# Shaping a nanobody against a Psychrobacter DUF11 protein

The starting design was a 120-residue nanobody modelled against a DUF11 domain-containing protein from Psychrobacter. All structures and effects on binding described here came from computation, not experiment.

Target sequence: MKGFNILRTALLASLASVFLLNTAYADEALKMELTANKVVKNSEGKISYLPVRTAPKGTVIQYKATYSNTINENINDLAVTLPIPANMTFNGEVSPASAQGSIDGKNYADMPLMRKVDGKMVKIPFSEYRTLRWNIKLLPANKSAAVALNTIVD

Starting nanobody: DVQLVESGGGLVQAGGSLGLSCAASGTTSRFYDVGWYRQAPGKQREMVATSDFGGFINYADSAKGRFTISRDNAKNTVYLQMNSLKPEDTAVYYCNYRPFNLGGPIKDYWGQGTQVTVSS

Co-folded model of the target and the binder:
Amino acid sequence: MKGFNILRTALLASLASVFLLNTAYADEALKMELTANKVVKNSEGKISYLPVRTAPKGTVIQYKATYSNTINENINDLAVTLPIPANMTFNGEVSPASAQGSIDGKNYADMPLMRKVDGKMVKIPFSEYRTLRWNIKLLPANKSAAVALNTIVD
Amino acid sequence: DVQLVESGGGLVQAGGSLGLSCAASGTTSRFYDVGWYRQAPGKQREMVATSDFGGFINYADSAKGRFTISRDNAKNTVYLQMNSLKPEDTAVYYCNYRPFNLGGPIKDYWGQGTQVTVSS
């Protein structure tokens, strides 16, 4: 019965979207985990991630949010944002690549962000970015999805 | 709407210790950036310590080894323990709260500030 499932999915997606737009939400349909890890590249170019609580200036830190769908229904069109923490500079690296950026947390556009200066379009430096946003088209029942951005310690 | 109240400021002798606290009302979220900033007369406001949503802590060079930021999410309170105080630490100390909003605008909240005076 596709109409029945669509109706239930739409209602749950609406509830999940409302909660996600207002606050991170661990007790209902969607569980969120947030981490900060040092990005390490070995001599062969392989990337690994080390949990850290502090690091010197210039260290690359990944901020990652993992969203877990805890119900037996799909979540559609999940909008998620990650702010760039104070005293960090975005380095342009994101996962998934489909992120939109913002310099004010209100107006989002595809990266690289551009501004008009004397009639010419100029790239906005990453140091002005304040938030990134993703739209996750589908988060299947009982599955997880993650978004991440990399920063440099100021 | 979030409101922040700092407390714990006062007059202290050089070499002494002081504990600041900042109580937040109007939110129960544990996913937020918090920080302590200070402003001395005639100076720009500067970062002292931050604790971000990922658990990463950053200290200004002038604070490292002397100051400790911590938080009690159950009480919505953030602390700054200041040890080995110097006259140069004299300033108004402000707490900053930046909520982690999924899909919402970035918003900074600031307290009214608490005066710390370190006498020589």

Numbering is sequential along each chain, not by an antibody scheme.

The binder's Phe31, Phe53 and Phe100 covered a largely nonpolar strand surface including target Met32, Leu34, Leu82 and Pro83. In CDR2, Asp52 hydrogen-bonded to target Tyr63, Phe56 lay between the target's Val52–Ala55 loop and its Ile61, Met88 and Val153, and Ile57 paired its backbone with target Arg53. Each variant was compared with its parent, the best design up to that point.

## Variant 1

Changing glycine 54 to isoleucine and isoleucine 57 to tryptophan was predicted to weaken binding greatly. In the parent's CDR2, Gly54 only grazed target Thr35, Ala36 and Tyr63, beside the backbone pairing made by Ile57. Both edits added bulk, but the variant could not be placed reliably, leaving the cause unclear.

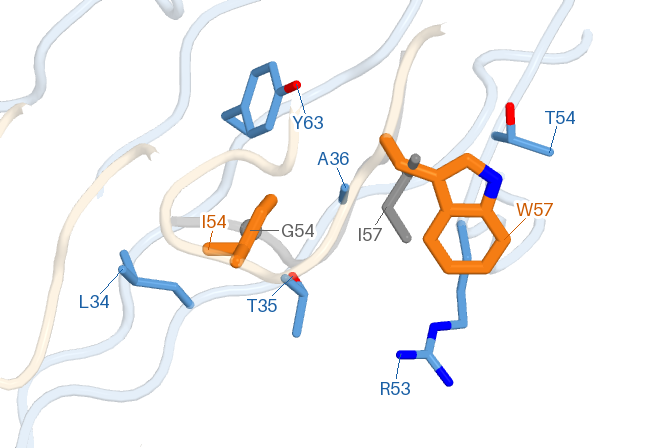
Glycine 54 to isoleucine and isoleucine 57 to tryptophan near target Ala36, Arg53 and Tyr63, with old side chains gray, new ones orange and target residues blue. Dashes in these pictures mark polar contacts in a single prediction; a bond that most other predictions lack is treated as absent in the text.

## Variant 2

Isoleucine 57 to histidine, arginine 98 to valine and isoleucine 106 to glutamine gave a much poorer predicted binder. In CDR3, Arg98 had brushed target Ile84 and Ala86, and Ile106 had rested on target Thr131. Replacing both isoleucines with polar residues may have cost packing, though no dependable pose emerged to show it.

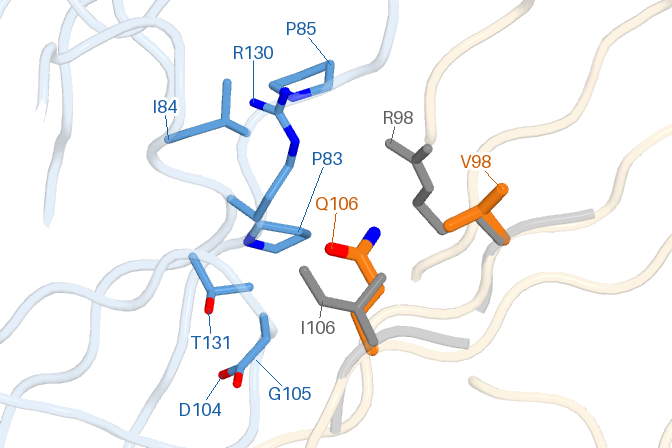
Isoleucine 106 to glutamine and arginine 98 to valine, overlaid on the parent's pose near target Ile84, Arg130 and Thr131.

## Variant 3

With aspartate 52 changed to leucine, phenylalanine 53 to isoleucine and phenylalanine 100 to glutamine, the design was expected to be a far weaker binder. Its placement was uncertain. Leucine cannot make Asp52's hydrogen bond to target Tyr63, and both rings over target Leu34, Leu82 and Pro83 were gone. Any of these losses could have mattered.

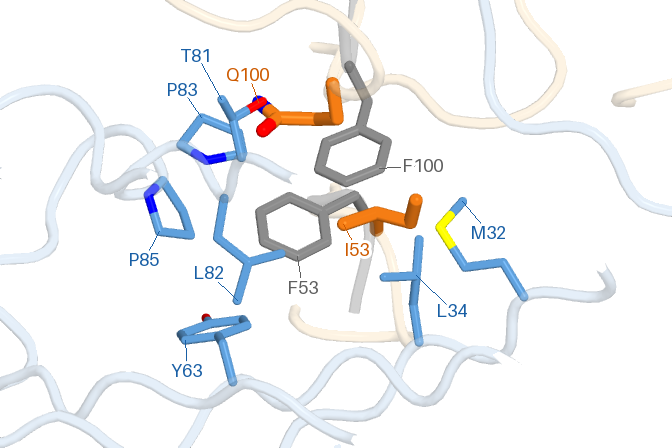
Phenylalanine 100 to glutamine and phenylalanine 53 to isoleucine, overlaid on the parent's pose near target Leu34, Leu82 and Pro83.

## Variant 4

Aspartate 52 to asparagine and phenylalanine 56 to tyrosine were predicted to weaken binding sharply. No convincing pose was found. Asparagine can still hydrogen-bond, whereas tyrosine added a hydroxyl where Phe56 had met target Val52, Ile61 and Met88. Burying that polar group was a plausible, unproven cost.

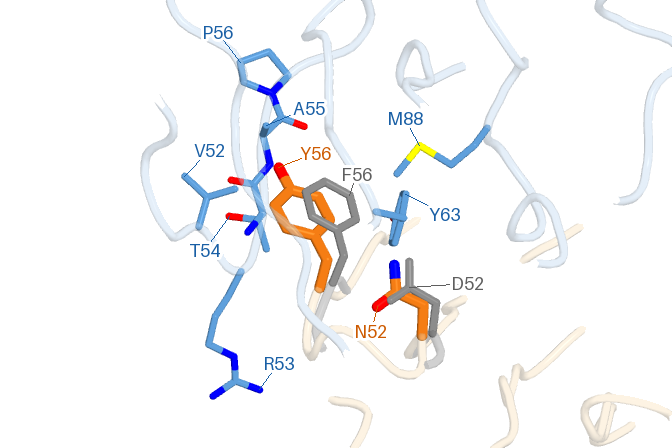
Phenylalanine 56 to tyrosine and aspartate 52 to asparagine, overlaid on the parent's pose near target Val52, Tyr63 and Met88.

## Variant 5

Changing both phenylalanine 56 and isoleucine 57 to tryptophan produced a far poorer predicted binder. The parent's residues fitted along the target's Val52–Ala55 loop. Adjacent indole rings may have been too large there, but the model offered no reliable arrangement to inspect.

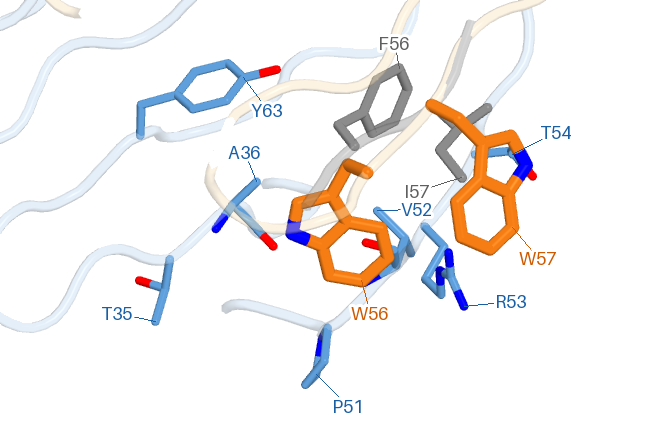
Phenylalanine 56 and isoleucine 57 to tryptophan, overlaid on the parent's pose near target Val52, Arg53 and Thr54.

## Variant 6

Glycine 54 to phenylalanine with phenylalanine 56 to glutamine was expected to make a much weaker binder. The complex was again poorly defined. An amide probably suited target Ile61, Met88 and Val153 less well than Phe56 had, although the new ring at binder position 54 could also have contributed.

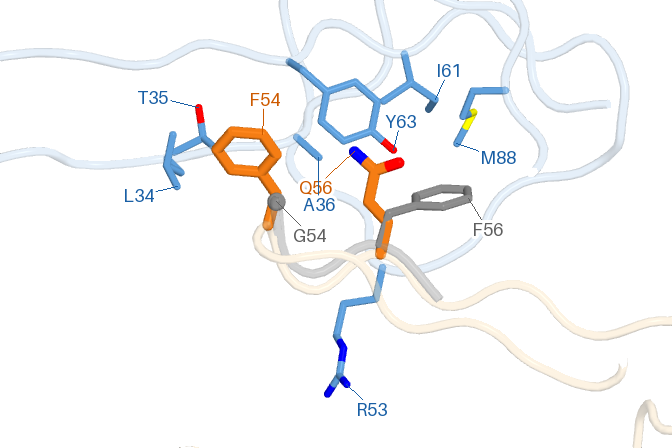
Phenylalanine 56 to glutamine and glycine 54 to phenylalanine, overlaid on the parent's pose near target Ala36, Ile61 and Met88.

## Variant 7

Aspartate 52 to glutamate and phenylalanine 100 to glycine were predicted to weaken binding severely. Glutamate lengthened the side chain that had bonded to target Tyr63, while glycine removed the ring covering target Met32, Leu34, Leu82 and Pro83. With no trustworthy pose, their effects could not be told apart.

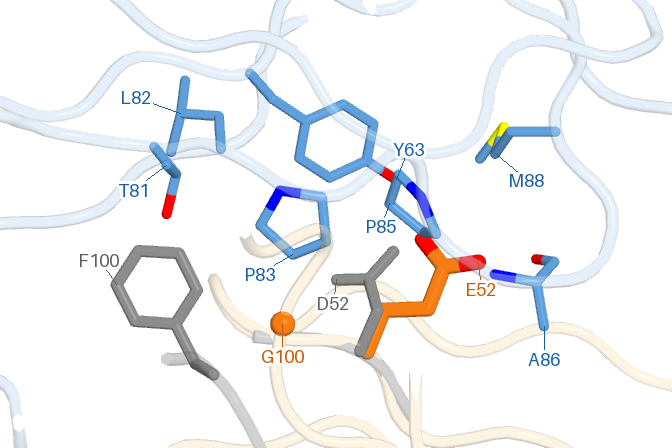
Phenylalanine 100 to glycine and aspartate 52 to glutamate, overlaid on the parent's pose near target Tyr63, Leu82 and Pro83.

## Variant 8

Glycine 54 to phenylalanine and isoleucine 106 to leucine gave a poorer predicted binder. Leu106 kept target Thr131 and added Arg130. Phe54 reached target Leu34, Tyr63, Leu82 and Pro85, but its neighbor Phe53 lost Tyr63, Leu82 and Pro85. The two rings apparently competed for the same surface.

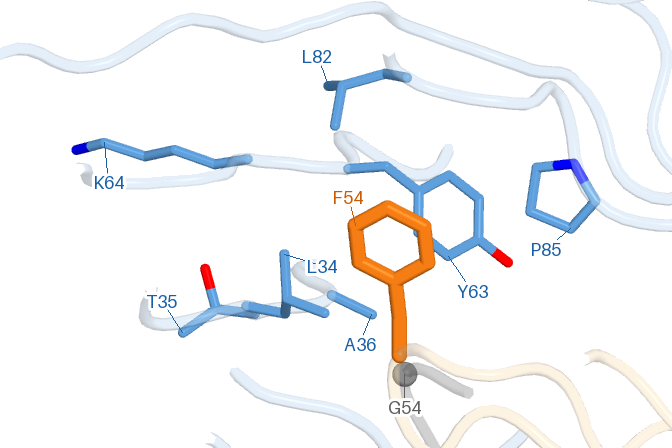
Glycine 54 to phenylalanine beside target Leu34, Tyr63, Leu82 and Pro85.

## Variant 9

Arginine 30 to serine, phenylalanine 31 to isoleucine and asparagine 58 to isoleucine were predicted to strengthen binding, and this variant became the parent. In CDR1, Ser30 skimmed target Met32 and Leu34, where arginine had made no lasting contact, and Ile31 kept Met32 while trading Leu34 for Pro83. Ile58 turned a glancing contact with target Asn87 into packing. The pose shifted and some contacts elsewhere disappeared, so no single edit could be credited.

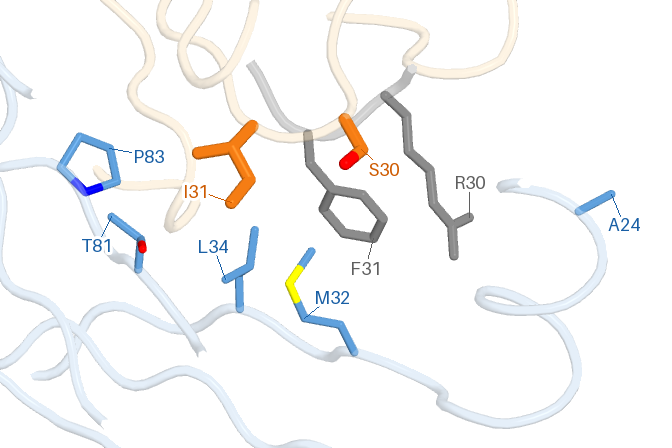
Phenylalanine 31 to isoleucine and arginine 30 to serine near target Met32, Leu34 and Pro83.

## Variant 10

Changing glycine 54 to alanine and phenylalanine 56 to isoleucine was expected to give a stronger binder, and both edits were carried forward. Gly54's backbone hydrogen bond to target Ala36 gave way to Ala54 packing against target Tyr63. Ile56 lost much of the ring's reach but settled against target Ala36, Val52 and Tyr63.

As the pose shifted, binder Asp33 bonded to the backbone of target Ala86, and framework Tyr37 to target Asn87. Compact nonpolar side chains may have let CDR2 seat better.

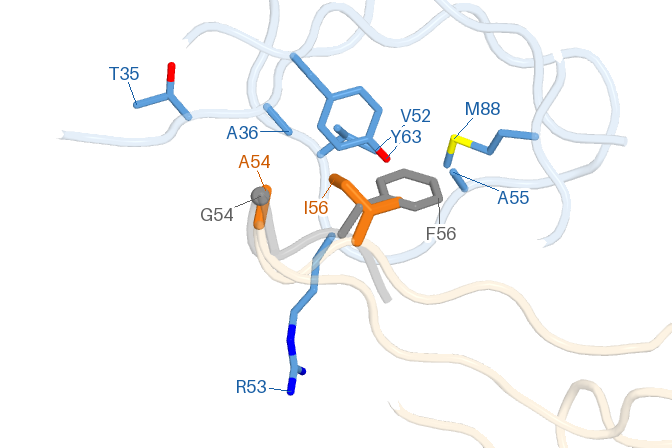
Phenylalanine 56 to isoleucine and glycine 54 to alanine near target Ala36, Val52 and Tyr63.

## Variant 11

Threonine 28 to isoleucine, isoleucine 57 to phenylalanine and glycine 103 to phenylalanine made a poorer predicted binder. Binder position 28 stayed free of lasting contacts, and Phe103 only grazed target Leu7. Phe57 preserved the backbone pairing with target Arg53 and Ala55, but Ile56 lost target Tyr63. The added nonpolar bulk seemed to gain little.

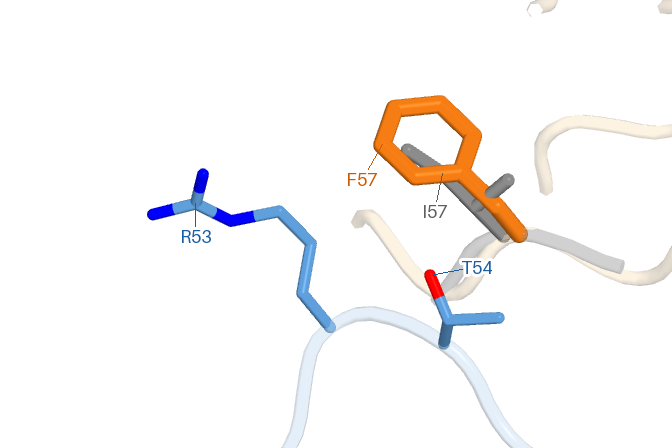
Isoleucine 57 to phenylalanine beside target Arg53 and Thr54.

## Variant 12

Aspartate 52 to asparagine and proline 105 to tyrosine were predicted to weaken binding. Asn52 kept the hydrogen bond to target Tyr63 but no longer packed against it. Tyr105 lay against target Lys106, yet the pose moved and binder Ile106 lost its backbone bond to target Asp104. Removing proline may have loosened CDR3, although neither edit was tested alone.

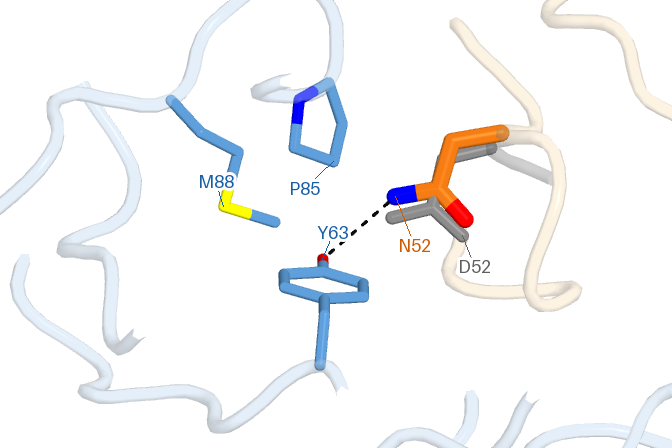
Aspartate 52 to asparagine near target Tyr63, Pro85 and Met88.

## Variant 13

Phenylalanine 53 to alanine with phenylalanine 100 to isoleucine yielded a far poorer predicted binder. Phe53 had spanned target Leu34, Tyr63, Leu82, Pro83 and Pro85, whereas alanine merely brushed Leu34. Ile100 kept target Pro83 and added Met32 in a shifted pose, making the missing ring at binder position 53 the likelier cause.

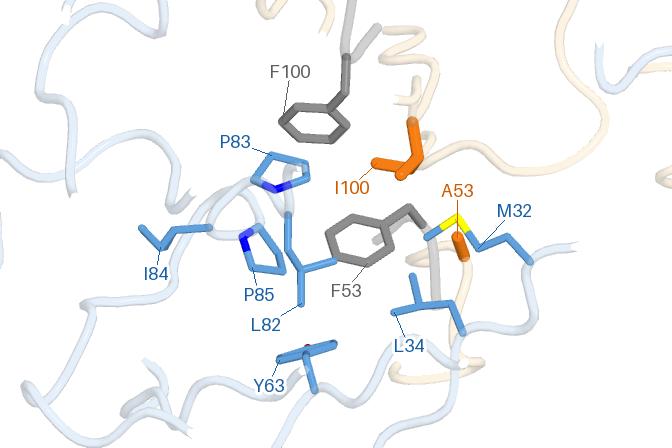
Phenylalanine 53 to alanine and phenylalanine 100 to isoleucine near target Leu34, Tyr63 and Pro83.

## Variant 14

Threonine 28 to isoleucine, aspartate 33 to threonine and leucine 102 to serine left predicted binding about the same, so the parent stayed. Ile28 again found no steady partner. Thr33 gave up Asp33's contacts with target Pro85 and Ala86, while Ser102 replaced packing on target Thr81 with hydrogen bonds to its side chain and backbone. Gains and losses may have cancelled.

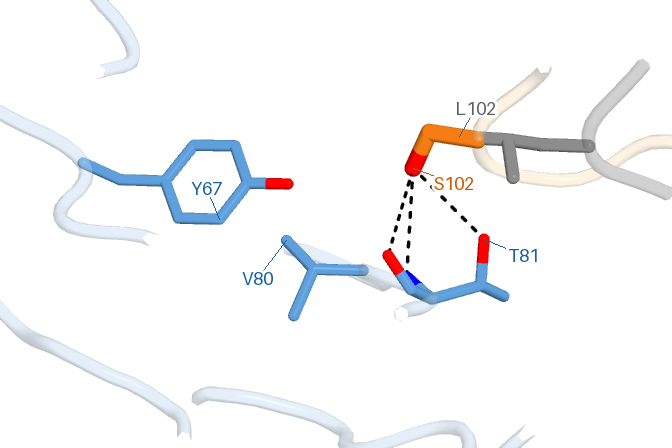
Leucine 102 to serine near target Tyr67, Val80 and Thr81.

## Variant 15

Phenylalanine 100 to tyrosine and glycine 104 to glutamate gave a better predicted binder, which became the parent. Tyr100 retained the ring contact with target Pro83, and Glu104, like glycine, only skirted the target's Asp104–Lys106 loop. Binder Ile106 gained packing on that loop and Ile57 on target Thr54, while Ile31 and Asp33 lost contacts. The edited residues' own contacts did not explain the gain.

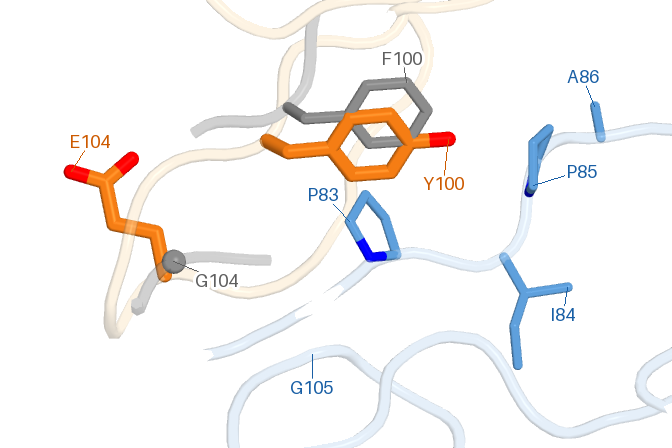
Phenylalanine 100 to tyrosine and glycine 104 to glutamate near target Pro83, Pro85 and Gly105.

## Variant 16

Glycine 55 to aspartate and glutamate 104 to lysine had essentially no effect on predicted binding and were not kept. Asp55 stayed at the fringe of target Arg53 without forming a salt bridge, and Lys104 remained just as peripheral to the target's Asp104–Lys106 loop. Charge appeared to matter little at these edges.

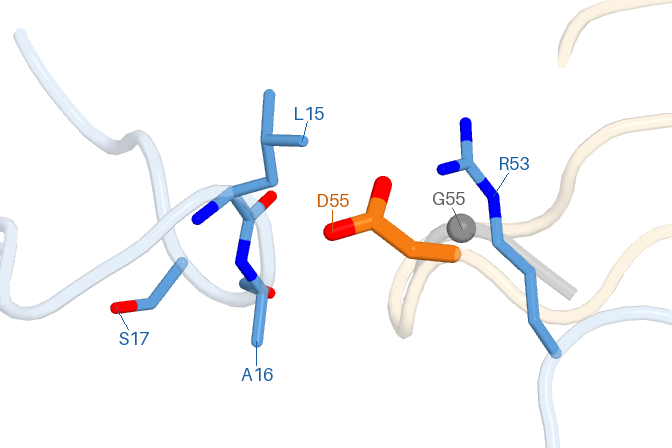
Glycine 55 to aspartate near target Arg53 and Leu15–Ser17.

## Variant 17

With threonine 50 changed to serine and aspartate 52 to arginine, the design was expected to be a weaker binder. Both new residues hydrogen-bonded to target Asn87, and Arg52 lay along target Pro85, Ala86 and Met88. However, Asp52's bond to target Tyr63 was lost, as was Ile56's packing there. A new backbone bond from Phe53 to that tyrosine apparently did not compensate.

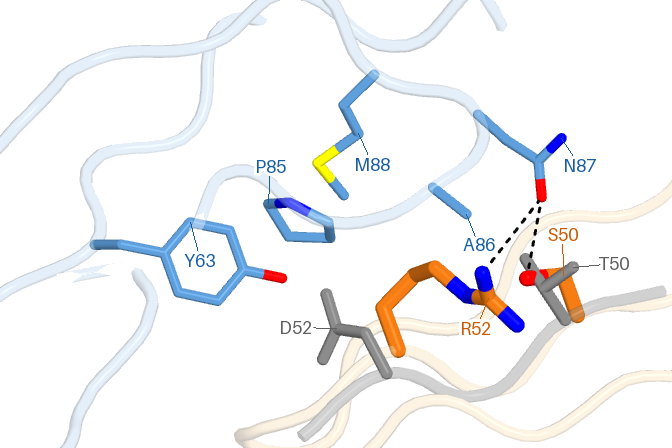
Aspartate 52 to arginine and threonine 50 to serine near target Tyr63, Asn87 and Met88.

## The final design

Variant 15 was the best overall, a far better predicted binder than the start, with a confidently modelled interface. It carried Ser30, Ile31, Ala54, Ile56, Ile58, Tyr100 and Glu104.

Final nanobody: DVQLVESGGGLVQAGGSLGLSCAASGTTSSIYDVGWYRQAPGKQREMVATSDFAGIIIYADSAKGRFTISRDNAKNTVYLQMNSLKPEDTAVYYCNYRPYNLGEPIKDYWGQGTQVTVSS

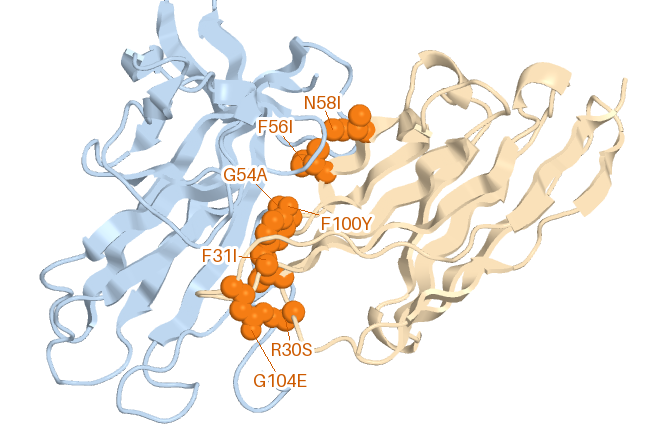
The final complex, with the target pale blue, the binder pale orange and side chains that differ from the start as orange spheres.

## What this target wants from a binder

The predictions favored an interface centered on CDR2 and target Tyr63. Binder Asp52 supplied a short hydrogen-bonding side chain, Phe53 an aromatic ring over target Leu34, Pro83 and Pro85, and Ala54 and Ile56 compact nonpolar packing. Ile57 paired its backbone with target Arg53 and Ala55, and Ile58 covered target Met88 and Val153.

Around this core, they favored an aromatic residue at binder position 100 against target Pro83, Ile106 against the target's Asp104–Gly105 loop and Thr131, and Tyr37 bonding to target Asn87.

Because edits came in groups, the cautions are inferences. The predictions argued against replacing the binder's Asp52 or Phe53, adding bulk at positions 54 or 57, placing polar or larger residues at 56, and removing the ring at 100.